The target is the large ribosomal RNA subunit accumulation protein YceD from a Betaproteobacteria bacterium.

Target sequence: MPTEIDAFELTRAGLSLEGCAAVGSLGRLSSLLASQDGELAWRIDGWRQRDAAGVEQMYLRLRASATVGLPCGRCLGVVHWPLAIDRGFLLAATEARAAELDDTEEELDVLVASRQFLVMELLEDEAILALPPASSHAQCERPESSKRLTRSGHKAASADESAPPSPFAALESLKRKPSS

Starting minibinder sequence: NSFERIFRSLRKMLKKSRHKSRYRRRVALKYLERFYERYRRRYRGDFRRGRFPHVLEPFLRRFYDRLSSFLRR

A model of the two together, with the target as the first chain:
Amino acid sequence: MPTEIDAFELTRAGLSLEGCAAVGSLGRLSSLLASQDGELAWRIDGWRQRDAAGVEQMYLRLRASATVGLPCGRCLGVVHWPLAIDRGFLLAATEARAAELDDTEEELDVLVASRQFLVMELLEDEAILALPPASSHAQCERPESSKRLTRSGHKAASADESAPPSPFAALESLKRKPSS
Amino acid sequence: NSFERIFRSLRKMLKKSRHKSRYRRRVALKYLERFYERYRRRYRGDFRRGRFPHVLEPFLRRFYDRLSSFLRR
Repeated sequence: MPTEIDAFELTRAGLSLEGCAAVGSLGRLSSLLASQDGELAWRIDGWRQRDAAGVEQMYLRLRASATVGLPCGRCLGVVHWPLAIDRGFLLAATEARAAELDDTEEELDVLVASRQFLVMELLEDEAILALPPASSHAQCERPESSKRLTRSGHKAASADESAPPSPFAALESLKRKPSS
Repeated sequence: NSFERIFRSLRKMLKKSRHKSRYRRRVALKYLERFYERYRRRYRGDFRRGRFPHVLEPFLRRFYDRLSSFLRR
């Protein structure tokens, strides 16, 4: 059950590791889903290779797959979505070097190598990014019993509840600008 | 237009983010920019007329939720 790996050794020895992670154990990812069911099967490969300038670089490839349950945009049901991840990364030996590479590297995102590299954090990051922008059934089997055109308006407005600022304040301006 | 104002607001929020992970901050910004270009191209006619396509509102909400989750500890 490795959650930490030595990324320097992974790339030096050309290693591959595999595992599974329960979707429900990934708190950030599961907060976006309608179901906690499912497992992410993952594989990570490391290697080193000379780039076009002849410099030896460290690389990492993450592959993963699952079927996840997403909320339907039309009803309150679950849409089963096949999730697939196949991502390559350039690894930098230090944070300073990673910042330099960020300015010039166009193909691969840059990560910092570590002897305690957190595979599950990267896996969860990439799973979140791989979710589709929206999902809905082509035909919902059972509409909400109350088929309201908007969300239920029965919530009590908590006027004094201190909520963090939301970018949805900008969406409020969209609703109030009926130009066009 | 309203879509461009929302995009600028999100971009500003991401650039001011103090999230510890350099990777997450940069990738979130790249993701936002790819989202902007995809939907600007897809709804080009609406944007030329200065209109926000109403069909994008649920996508923006889910996009915000995803960015918020991505940048959470």

All structures and binding outcomes here are computed predictions, not measurements.

## Round 1: Ile6Leu + Arg26Ala

Once Ile6Leu + Arg26Ala is introduced, the predicted interaction weakens sharply, and the starting design remains the baseline. In binder helix 2, Arg26 forms a salt bridge with target Asp102 and a hydrogen bond to its backbone; alanine can supply neither. In helix 1, Leu6 loses the contact isoleucine makes with target Leu171, and the pose shifts. The missing Asp102 bonds are a plausible cause, though neither edit is tested alone.

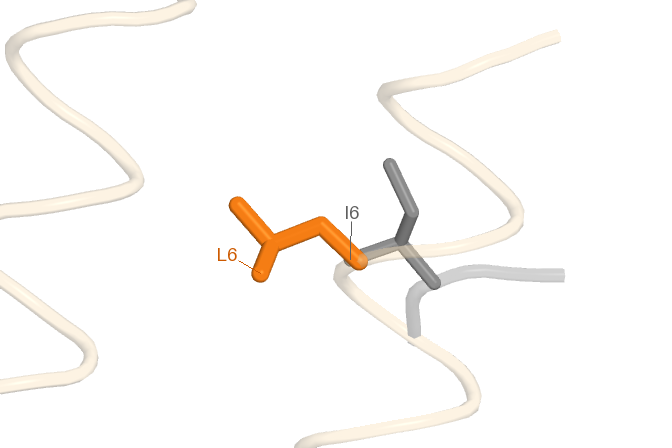
Ile6Leu, with the old side chain gray and the new one orange; target residues, blue in close-ups, are too distant to appear here. These views use one predicted model apiece and draw its polar contacts as dashes; the discussion ignores those that don't recur across predictions.

## Round 2: Arg22Trp + Arg38Asn

Predicted binding with Arg22Trp + Arg38Asn worsens, so the baseline stays. Binder Arg22, in helix 2, forms salt bridges with target Glu95 and Asp102 and a hydrogen bond to the backbone of Val110. Tryptophan covers the same patch without those bonds, suggesting that bulk is a poor substitute on this acidic surface. Farther along the helix, Asn38 gives up a faint contact with target Pro133. In the shifted pose, binder Arg26 also loses its backbone bond to target Asp102, although binder Lys30 gains a salt bridge there.

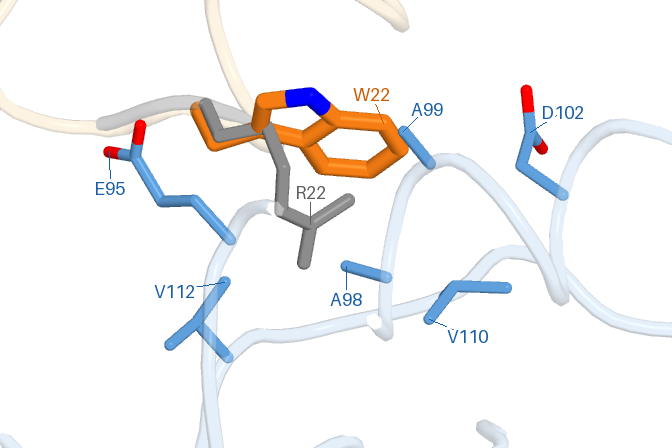
Arg22Trp beside target Glu95, Ala98, Ala99, Asp102 and Val110.

## Round 3: Ile6Met + Arg26Lys

Scoring Ile6Met + Arg26Lys suggests poorer binding, and neither edit is kept. Binder Met6 has no lasting contact with target Leu171, while Lys26 makes the same kinds of bonds to target Asp102 as arginine. The shifted pose even adds contacts for binder Tyr23 and Phe35, so the contacts do not clearly explain the decline.

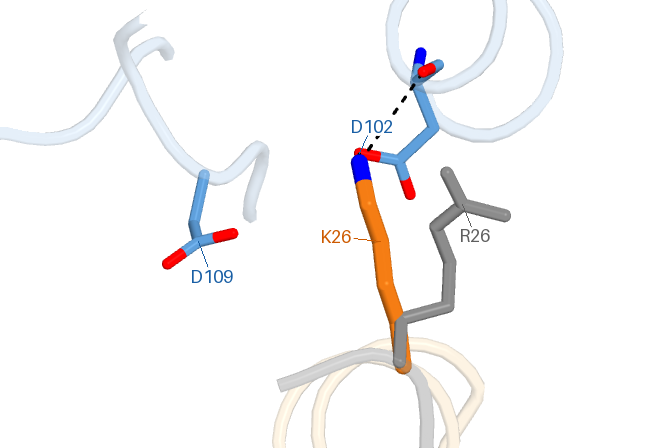
Arg26Lys with target Asp102 and Asp109.

## Round 4: Arg38Glu + Leu60Tyr

Modeled engagement of the target by the Arg38Glu + Leu60Tyr variant wanes, leaving the baseline in place. Reversing the charge at binder position 38 trades a glancing contact with target Pro133 for one with Pro165. In helix 3, Tyr60 loses leucine's light touch on target Leu171. The cost may be indirect, since the pose shifts and binder Tyr31 no longer rests against target Leu129.

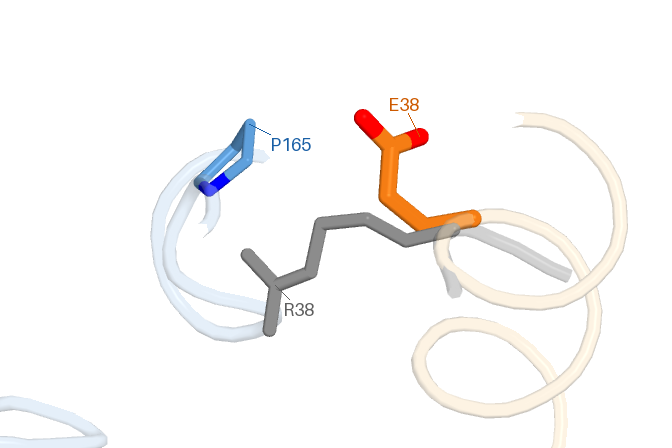
Arg38Glu near target Pro165.

## Round 5: Met13Val + Arg22Lys

Judged against the baseline, the Met13Val + Arg22Lys variant's predicted hold is far looser, and it is dropped. In the baseline, Met13 in binder helix 1 lies against target Pro167, and binder Arg22 links target Glu95, Asp102 and Val110. The variant cannot be placed reliably, so its contacts are unknown. Valine's shorter reach could matter, as could lysine's lack of the broad hydrogen-bonding group of arginine.

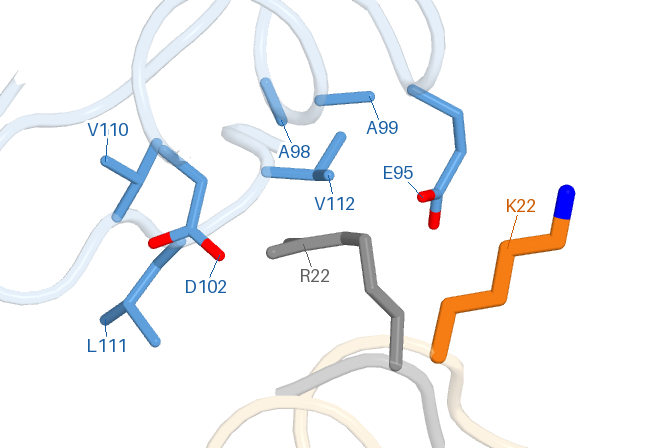
Arg22Lys with nearby target residues, including Glu95, Asp102 and Val110.

## Round 6: Ile6Thr + Tyr64Ile

The pair modeled here is Ile6Thr + Tyr64Ile, and it appears to leave binding about the same; the baseline is retained. As the pose shifts, binder position 6 lets go of target Leu171, and position 64, in helix 3, parts from target Pro167 and Phe168. These hydrophobic contacts seem dispensable in this design, which points toward position 26 as the larger problem in rounds 1 and 3.

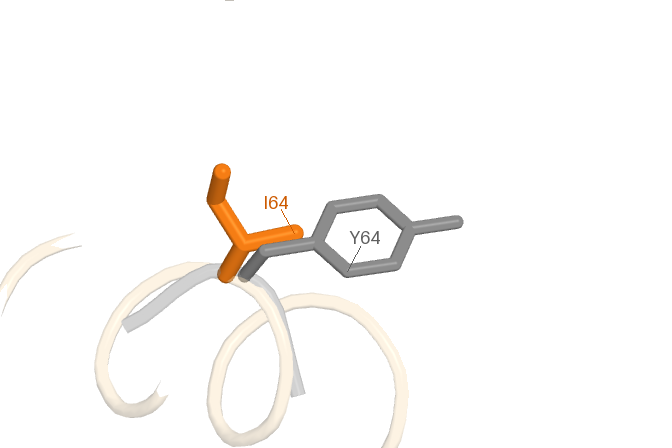
Tyr64Ile, with no target residue near enough to draw.

## Round 7: Lys30Gln + Arg62Pro

Once Lys30Gln + Arg62Pro is introduced, the computed interaction weakens greatly, and both edits are discarded. Neutral Gln30 in binder helix 2 cannot maintain lysine's salt bridge with target Asp109. Binder Arg62 skims target residues 71–73 and 133–135, whereas proline grazes only Pro133. Proline also lacks a backbone hydrogen-bond donor and may distort helix 3, so either edit could be responsible.

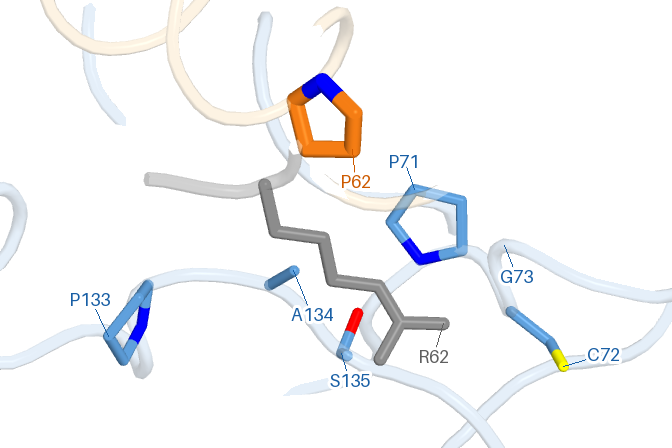
Arg62Pro with target Pro71, Cys72, Gly73, Pro133, Ala134 and Ser135.

## Round 8: Leu10Arg + Phe70Val

Predicted binding with Leu10Arg + Phe70Val worsens severely, so the baseline stands. Phe70, in binder helix 3, lies across target Asp125, Ile128 and Leu129, and its backbone hydrogen-bonds to target Arg28. With valine, the binder adopts a different pose and this position reaches only Ile128. Binder position 10 has no stable target contact before or after. Losing the broad ring is the more visible explanation, though Arg10 might also disturb the binder's fold.

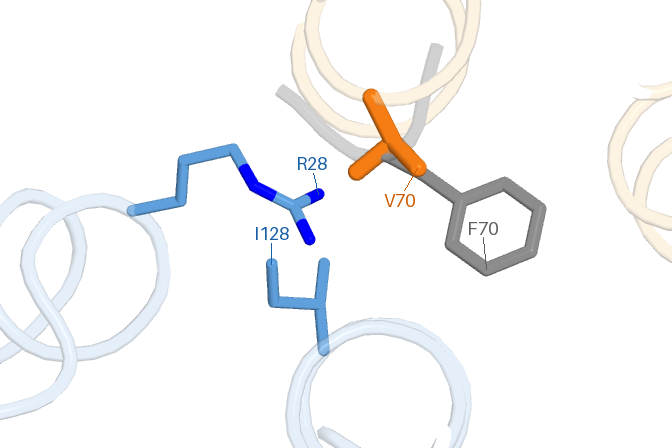
Phe70Val with target Arg28 and Ile128.

## Round 9: Tyr23Phe + Arg26Met

Scoring Tyr23Phe + Arg26Met suggests much poorer binding, and the pair is set aside. Tyr23, in binder helix 2, nestles against target Phe89, Asp109 and Leu111 and hydrogen-bonds to Glu126. Phenylalanine lacks its hydroxyl, and Met26 lacks the charge to pair with target Asp102. Removing both polar groups may explain the result, but there is no dependable model of the complex to check.

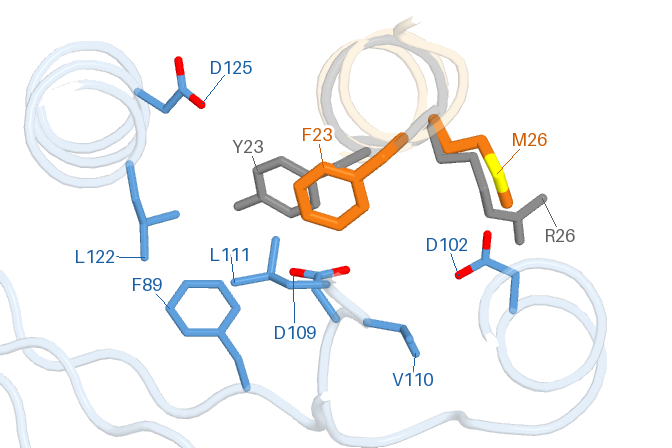
Tyr23Phe + Arg26Met laid onto the baseline pose, with target residues including Phe89, Asp102, Asp109 and Leu111.

## Round 10: Val55Glu + Arg66Gln

Modeled engagement by the Val55Glu + Arg66Gln variant intensifies, making it the new baseline. Both edits lie in binder helix 3. Arg66 leans on target Ile128 and Leu131 and hydrogen-bonds to the backbones of Leu131 and Pro132; in the shifted pose, glutamine bonds to the backbones of Ile128 and Leu131. A shorter, neutral amide may fit this stretch of backbone better. Binder position 55 makes no lasting target contact either way, but an indirect contribution remains possible.

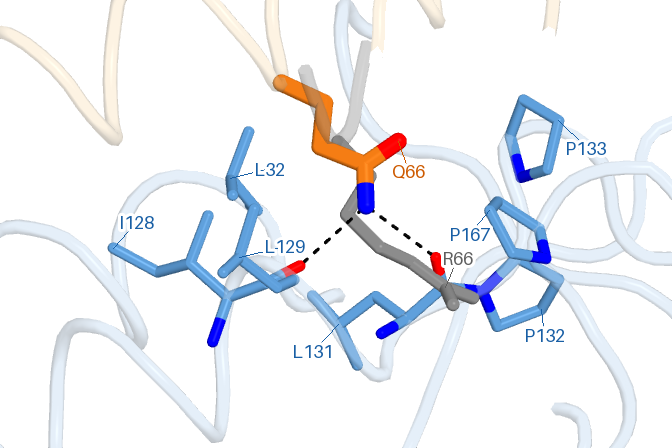
Arg66Gln among target residues including Ile128, Leu129, Leu131 and Pro132.

## Round 11: Arg62Tyr + Phe63Leu

Against the baseline, the Arg62Tyr + Phe63Leu variant's predicted hold is neither clearly firmer nor looser, and it is not adopted. The binder sits differently, with position 62 moving from target Pro133 to Arg28, while position 63 still lacks a stable partner. Arginine at 62 therefore seems replaceable, suggesting that round 7 reflects proline itself or the loss of binder Lys30.

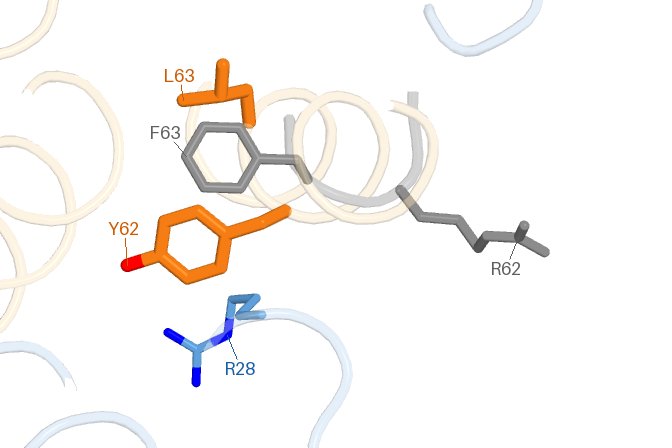
Arg62Tyr + Phe63Leu with target Arg28.

## Round 12: Arg38Leu + Arg49Ser

Modeled next is Arg38Leu + Arg49Ser, which appears to impair binding, so the baseline is unchanged. Neither of these helix 2 positions touches the target consistently before or after, and the shifted pose adds contacts for binder Arg62 and Gln66. The contacts leave this result unexplained.

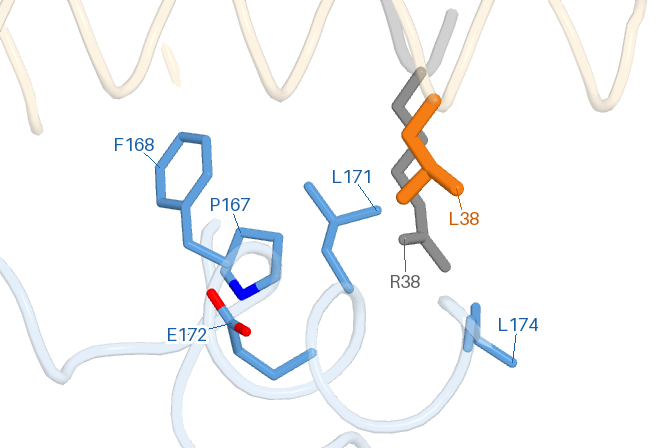
Arg38Leu with target Pro167, Phe168, Leu171, Glu172 and Leu174.

## Round 13: Arg26Leu + Lys30Phe

Once Arg26Leu + Lys30Phe is introduced, the predicted interaction weakens drastically, and neither edit is carried forward. Binder Arg26 and Lys30 sit a helical turn apart and pair with target Asp102 and Asp109, respectively. Although the variant's placement is uncertain, hydrophobic side chains cannot form these salt bridges, which probably accounts for the loss.

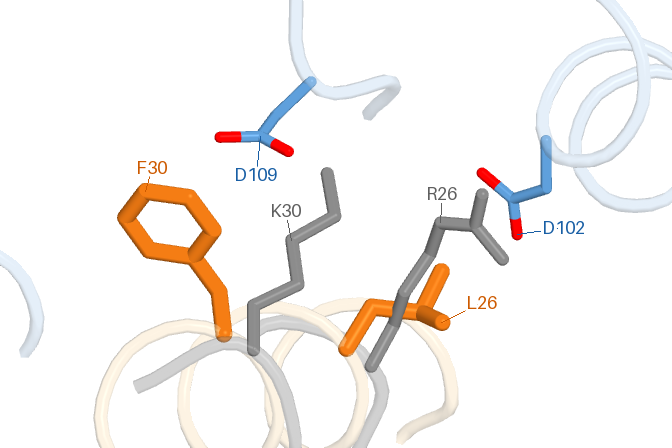
Arg26Leu + Lys30Phe laid onto the baseline pose, with target Asp102 and Asp109.

## Round 14: His54Trp + Ser69Ala

Predicted binding with His54Trp + Ser69Ala improves, and both helix 3 edits join the baseline. Where binder His54 has no regular partner, tryptophan lies against target Leu171, Leu174 and Lys175 in a shifted pose. Its large ring suits the leucines and the lysine's hydrocarbon stem. Binder Ala69 stays against target Leu32 but gives up serine's hydrogen bond to the backbone of target Arg28. The new tryptophan contacts are a plausible source of the gain, though alanine may also stabilize the helix.

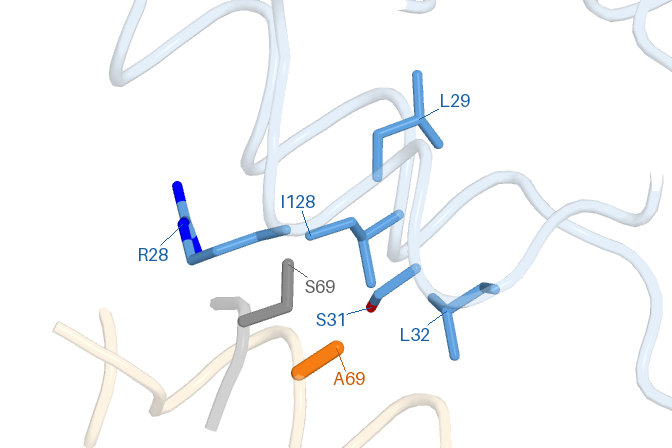
Ser69Ala with target Arg28, Leu29, Ser31, Leu32 and Ile128.

## Round 15: Arg26Lys + Arg72Asn

Scoring Arg26Lys + Arg72Asn suggests poorer binding, so the baseline is kept. Binder Lys26 again preserves the bonds to target Asp102. In the binder's terminal loop, Arg72 rests against target Arg28 and hydrogen-bonds to Ser31, while the shorter asparagine merely brushes Arg28. That lost reach may matter, but round 3 leaves lysine under suspicion too.

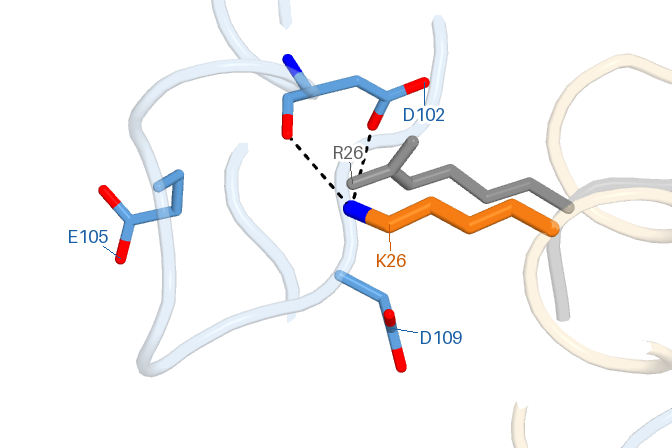
Arg26Lys with target Asp102, Glu105 and Asp109.

## The resulting design

The best design comes from round 14 and carries His54Trp + Val55Glu + Arg66Gln + Ser69Ala. It is predicted to bind far better than the start, with a confidently modeled interface.

Final sequence: NSFERIFRSLRKMLKKSRHKSRYRRRVALKYLERFYERYRRRYRGDFRRGRFPWELEPFLRRFYDQLSAFLRR

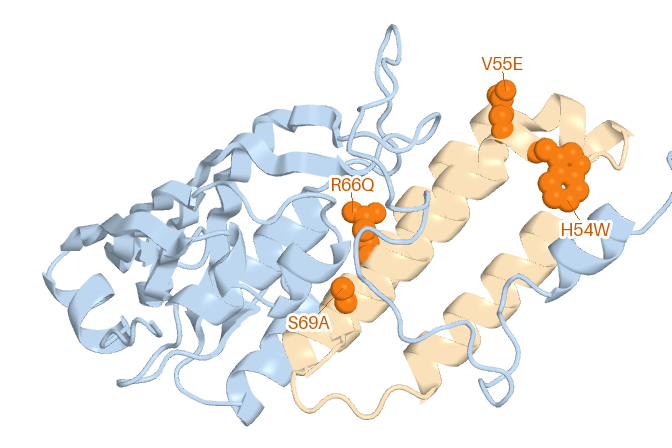
The final complex, with the target pale blue, the binder pale orange and side chains that differ from the start as orange spheres.

The predictions favor a basic face on binder helix 2: Arg22 against target Glu95 and Asp102, Arg26 against Asp102, and Lys30 against Asp109. Binder Arg24, never edited, adds salt bridges to target Glu121 and Asp125. They also favor keeping the binder's aromatic Tyr23, with its hydrogen bond to target Glu126, and Phe70, over target Ile128 and Leu129.

In and just beyond binder helix 3, the favored combination is a large aromatic at 54 for target Leu171 and Leu174, a neutral amide at 66 for the target backbone, a small residue at 69 beside target Leu32, and arginine at 72 reaching target Ser31. Binder Glu55 accompanies these without a clear interface role, while positions 6 and 64 appear more tolerant.

The predictions argue most strongly against uncharged residues at binder positions 26 and 30, lysine at 22, valine at 70 and proline at 62. Variants with tryptophan at 22, lysine at 26 or any tested replacement of Arg38 also fare worse. Because every edit comes paired with another, these single-position preferences remain inferences.